Q: Which surface of the target does this nanobody cover?

A: In the model, it covers strands, helices and adjoining loops of a Bet v I/Major latex protein domain-containing protein from Basidiomycota. All structures and binding outcomes here are computed, not measured.

Q: The target sequence is: MHFDLGYTSPINPAGAEPKLSVSQVWKGLVQKCRAPQAFVPAISECEILSEDDNGLKRMVTFQAGFGPPAGKVEEHITFQHELRADFLMVGKGSQISNIITPGSGESDLYLTYTFSFNEPTIEPGTPEAEAKLKQYTEQAKGVVPRSVDEIRDMVKQGKI

The starting nanobody is: EVQLLESGGGEVQPGGSLRLSCAASGFDFSFYIMSWYRQAPGKQREWVSTIFPDGITYYAESVKGRFTISRDNAKNTLYLQMSSLRAEDTAVYYCAAHGLFDSMADSFAYWGQGTLVTVKP

Each variant is built on and compared with the template, the best design so far. Would the CDR3 replacement F108L make the binder better?

A: Probably not; it looks worse. Neither the start nor this variant is placed reliably on the target, so contacts cannot explain why.

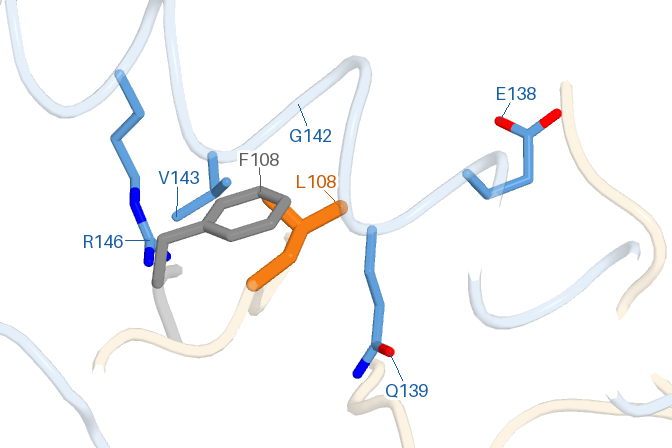
F108L is shown near target Q139, V143 and R146, with the old side chain gray, the new one orange and target residues blue. Here and below, any dashes link polar atoms that lie close in one sampled model; the text goes by what most predictions agree on, which may be fewer bonds.

Q: Is A109K, also in CDR3, a favourable change?

A: No, it is predicted to be unfavourable. The binding geometry remains uncertain.

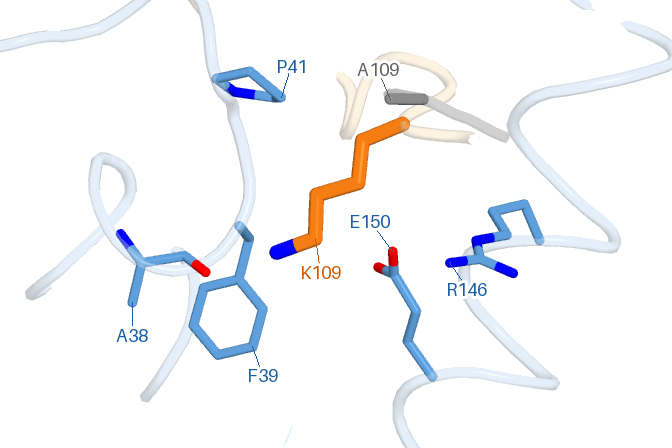
A109K is shown with target P41, R146 and E150.

Q: Would I33R, in CDR1, bind better or worse than the template?

A: Worse, by prediction, again with no dependable contacts to interpret.

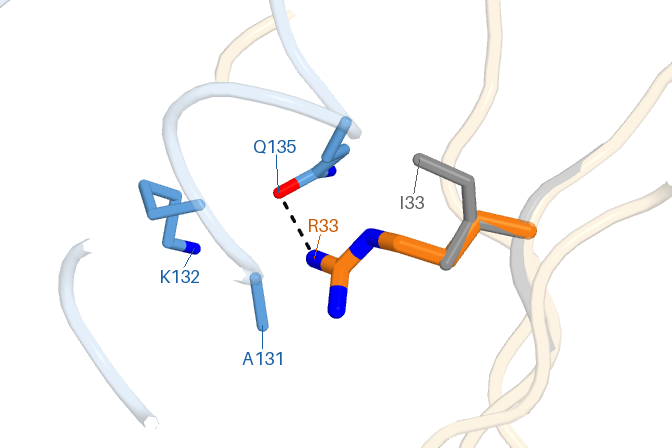
I33R is shown near target A131, K132 and Q135, with the old binder laid onto the new pose.

Q: Would D102K+Y110E, in CDR3, improve the binder?

A: Probably not; it looks worse. The placement is unresolved, and neither replacement can be blamed alone.

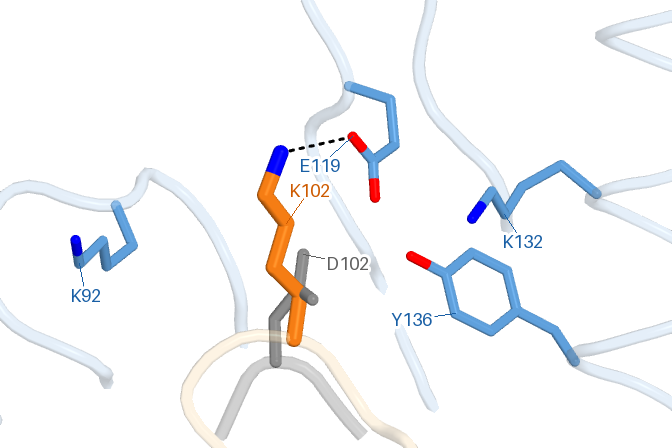
D102K is shown with target K92, E119, K132 and Y136.

Q: Is S107G, in the same loop, favourable?

A: Yes, the predicted gain is large, and this becomes the template. The binder now has a well-defined position, with G107 grazing target V40 and V143. Glycine may relieve crowding or allow a backbone bend that serine resists.

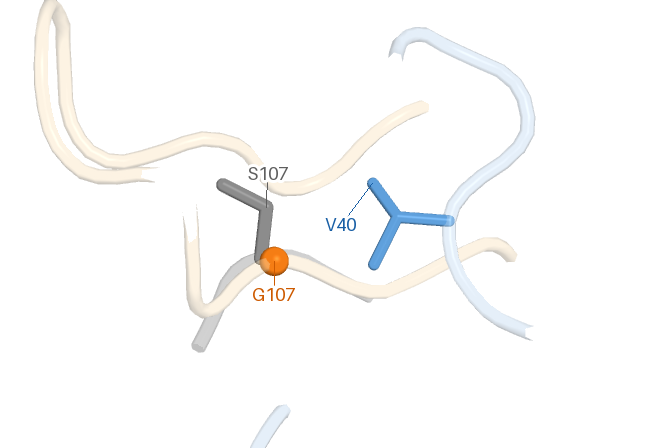
S107G is shown with target V40.

Q: Binder P53, in CDR2, makes no consistent target contact. Would P53R bind better or worse?

A: Neither; it is predicted to be about the same, so proline stays. R53 hydrogen-bonds to target Q135 and binder D106 settles against target I96, but binder A105 loses its backbone hydrogen bond to target E75. These changes may cancel.

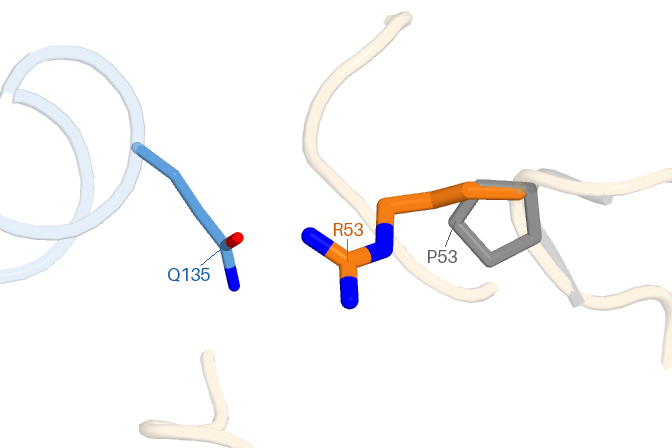
P53R is shown with target Q135.

Q: In CDR1, F31 lies against target K134, Q135 and E138. In CDR3, F101 sits among target F115, F117, Q139, A140 and V143. Would F31N+F101I make the binder better?

A: Probably not; it looks far worse. The binder loses its reliable placement, suggesting that at least one of these rings anchors it.

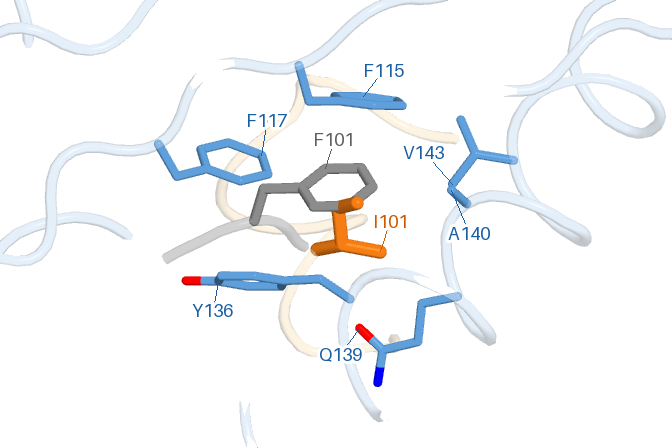
F101I is shown with target F115, F117, Q139 and V143.

Q: Is F31W, against that same helical patch, favourable?

A: No, it is predicted to be unfavourable. Tryptophan keeps the same neighbours. Contacts appear at target Q63 and A64, but others go, including binder A109's backbone hydrogen bond to target R146. The larger ring may shift the binder.

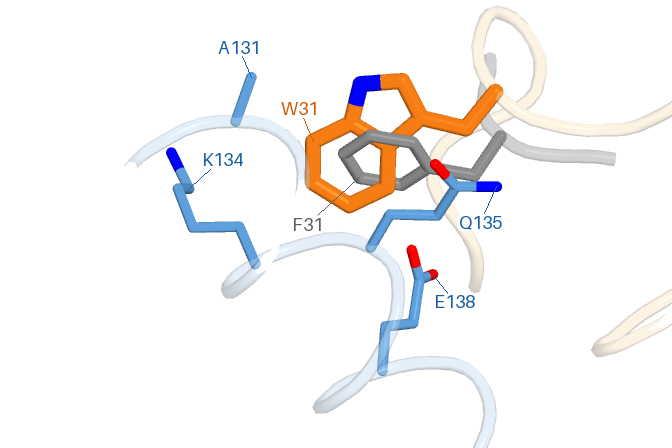
F31W is shown with target K134, Q135 and E138.

Q: Binder D102 forms a salt bridge with target K132, near the like-charged E119. Binder F108 rests on target Q139, G142, V143 and R146. Would D102Y+F108Y bind better or worse?

A: Far worse, in the prediction. Y102 meets target G67 and P68 with no salt bridge, and Y108 loses target Q139. Either loss could matter.

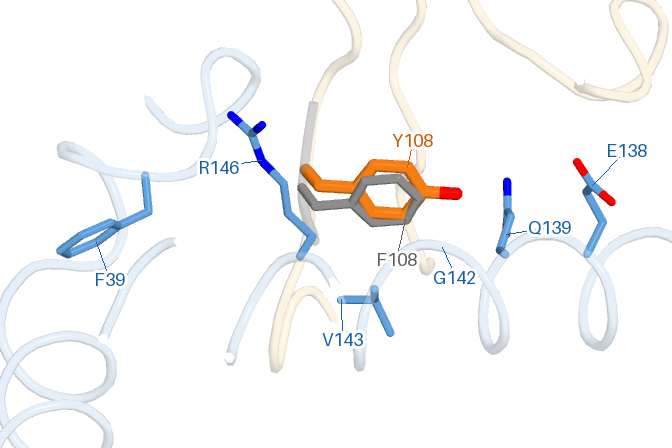
F108Y is shown with target Q139, G142, V143 and R146.

Q: In CDR3, S103 touches target P68 and M89, while D106 only skims target F87, I96, N98, Y113 and V143. Would S103D+D106E improve the binder?

A: Probably, yes, and both are carried forward. D103 keeps its neighbours and adds a salt bridge to target K92, while the longer E106 fits against target I96, Y113 and V143. Charge pairing, extra reach or both may help.

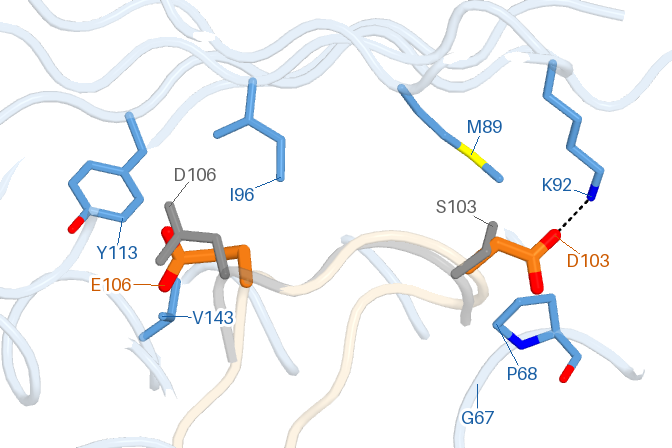
S103D+D106E is shown with target M89, K92, I96 and V143.

Q: F27, in CDR1, only brushes target E138. Is F27L favourable?

A: It is predicted to be neutral and is not kept. Leucine brushes the same residue, although binder E106 loses its contact with target Y113. Position 27 seems peripheral.

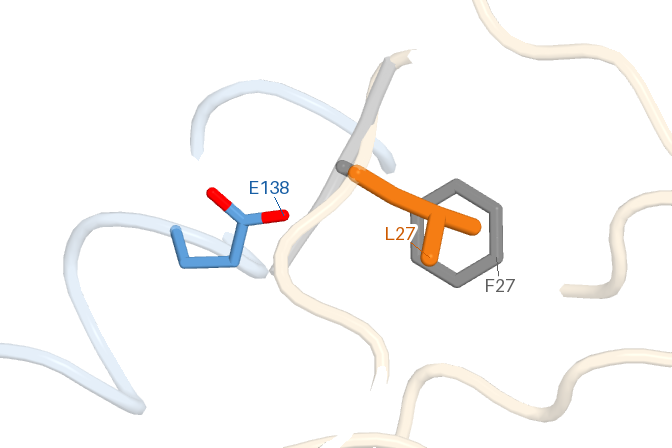
F27L is shown with target E138.

Q: Binder P53 still has no steady partner. Would P53R bind better or worse on the present template?

A: Better, by prediction, so it joins the template. R53 lightly touches target Q135 and Q139, and binder E106 loses target Y113. Those contacts do not explain the gain; the earlier neutral result suggests that the surrounding sequence matters.

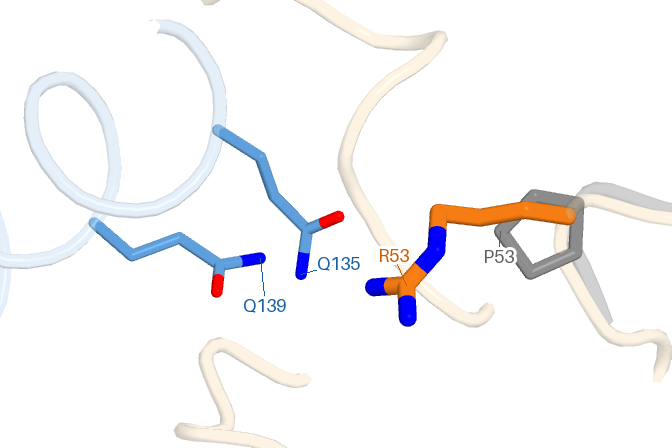
P53R is shown with target Q135 and Q139.

Q: Y58, in CDR2, leans on target G65, and binder E106 on target I96 and V143. Would Y58E+E106R make the binder better?

A: Probably not; it looks far worse. E58 has no lasting contact, while R106 meets target F87 and I96 and hydrogen-bonds to Y113. Binder Y32, D102 and M104 each lose an interaction, so the pair may disturb the wider interface.

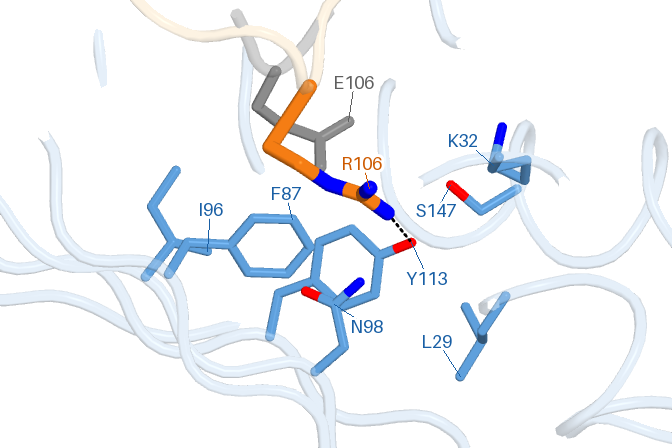
E106R is shown with target F87, I96 and Y113.

Q: Binder I33 sits against target F66. Is I33W favourable?

A: No, it is expected to be unfavourable. W33 still touches F66, so the contacts offer no clear cause, though the ring may be too bulky.

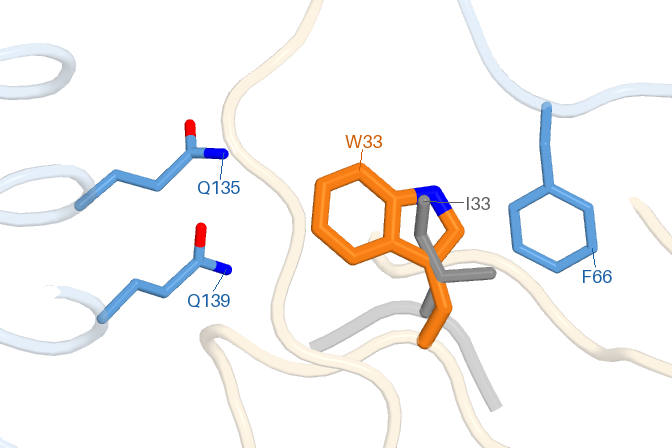
I33W is shown with target F66, Q135 and Q139.

Q: Binder Y58 touches target G65, and H98, in CDR3, touches target P41 and F66. Would Y58N+H98I bind better or worse?

A: Better, the model predicts, and both enter the template. N58 just reaches target A64, I98 keeps histidine's partners, and binder L100 gains contact with target F62, though binder F101 and D102 lose some packing. Isoleucine may suit its nonpolar neighbours better, but neither replacement is tested alone.

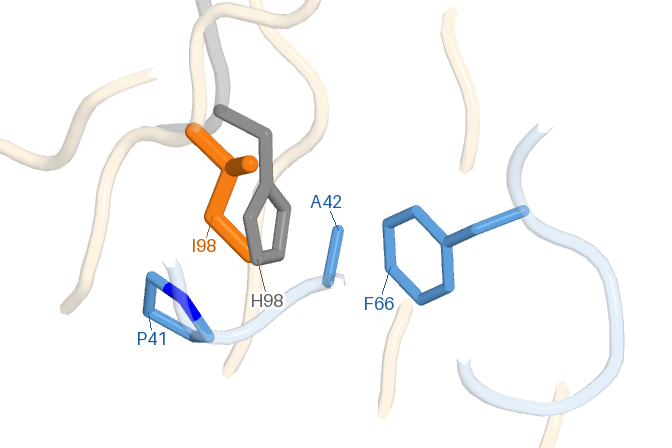
H98I is shown with target P41, A42 and F66.

Q: A105, in CDR3, rests on target V60, and its backbone hydrogen-bonds to target E75. Would A105K improve the binder?

A: Probably not; it looks far worse. K105 lies against target F62, E75 and F87, losing the hydrogen bond without forming a salt bridge. The site likely needs a small residue despite the nearby acid.

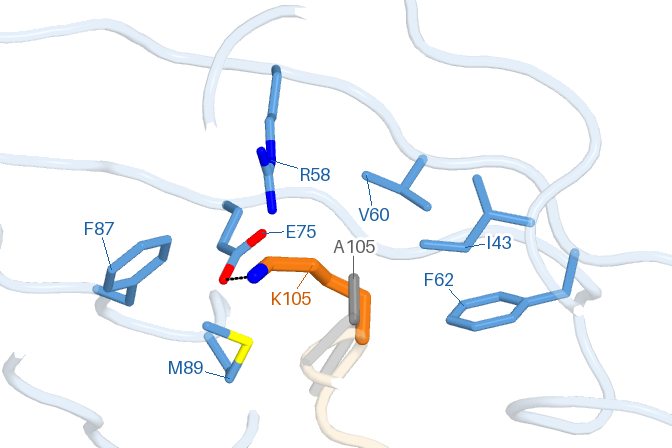
A105K is shown with target V60, F62, E75 and F87.

Q: Which design is best overall?

A: The one carrying P53R+Y58N+H98I+S103D+D106E+S107G, which is predicted to bind far better than the start. Its sequence is: EVQLLESGGGEVQPGGSLRLSCAASGFDFSFYIMSWYRQAPGKQREWVSTIFRDGITNYAESVKGRFTISRDNAKNTLYLQMSSLRAEDTAVYYCAAIGLFDDMAEGFAYWGQGTLVTVKP

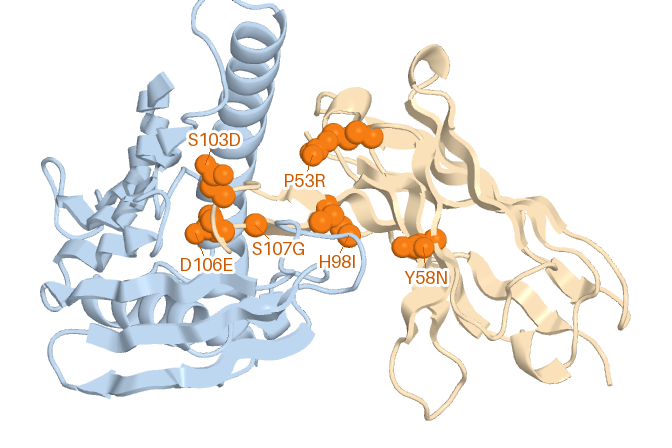
The whole complex is shown with the target pale blue, the binder pale orange and side chains that differ from the start as orange spheres.

Q: What does this target want from a binder?

A: The predictions favour a largely nonpolar CDR3 with glycine at 107, the clearest single gain. Binder I98 and L100 join I33 and F52 around target F66. Binder F101 meets target F115 and F117, binder M104 covers target F87, M89 and I96, and binder F108 lies by target V143 and R146. In CDR1, F31 and Y32 hold the target helix around E138.

Acidic residues at binder 102 and 103 pair with target K132 and K92, although their support, like that for N58, I98 and E106, comes from paired replacements. Arginine at 53 helps only in context.

The predictions disfavour tryptophan at 31 or 33, lysine at 105, losing the rings at 31 and 101 together, and the pairs D102Y+F108Y and Y58E+E106R. They favour side chains that fit while preserving the backbone hydrogen bonds to target E75 and R146.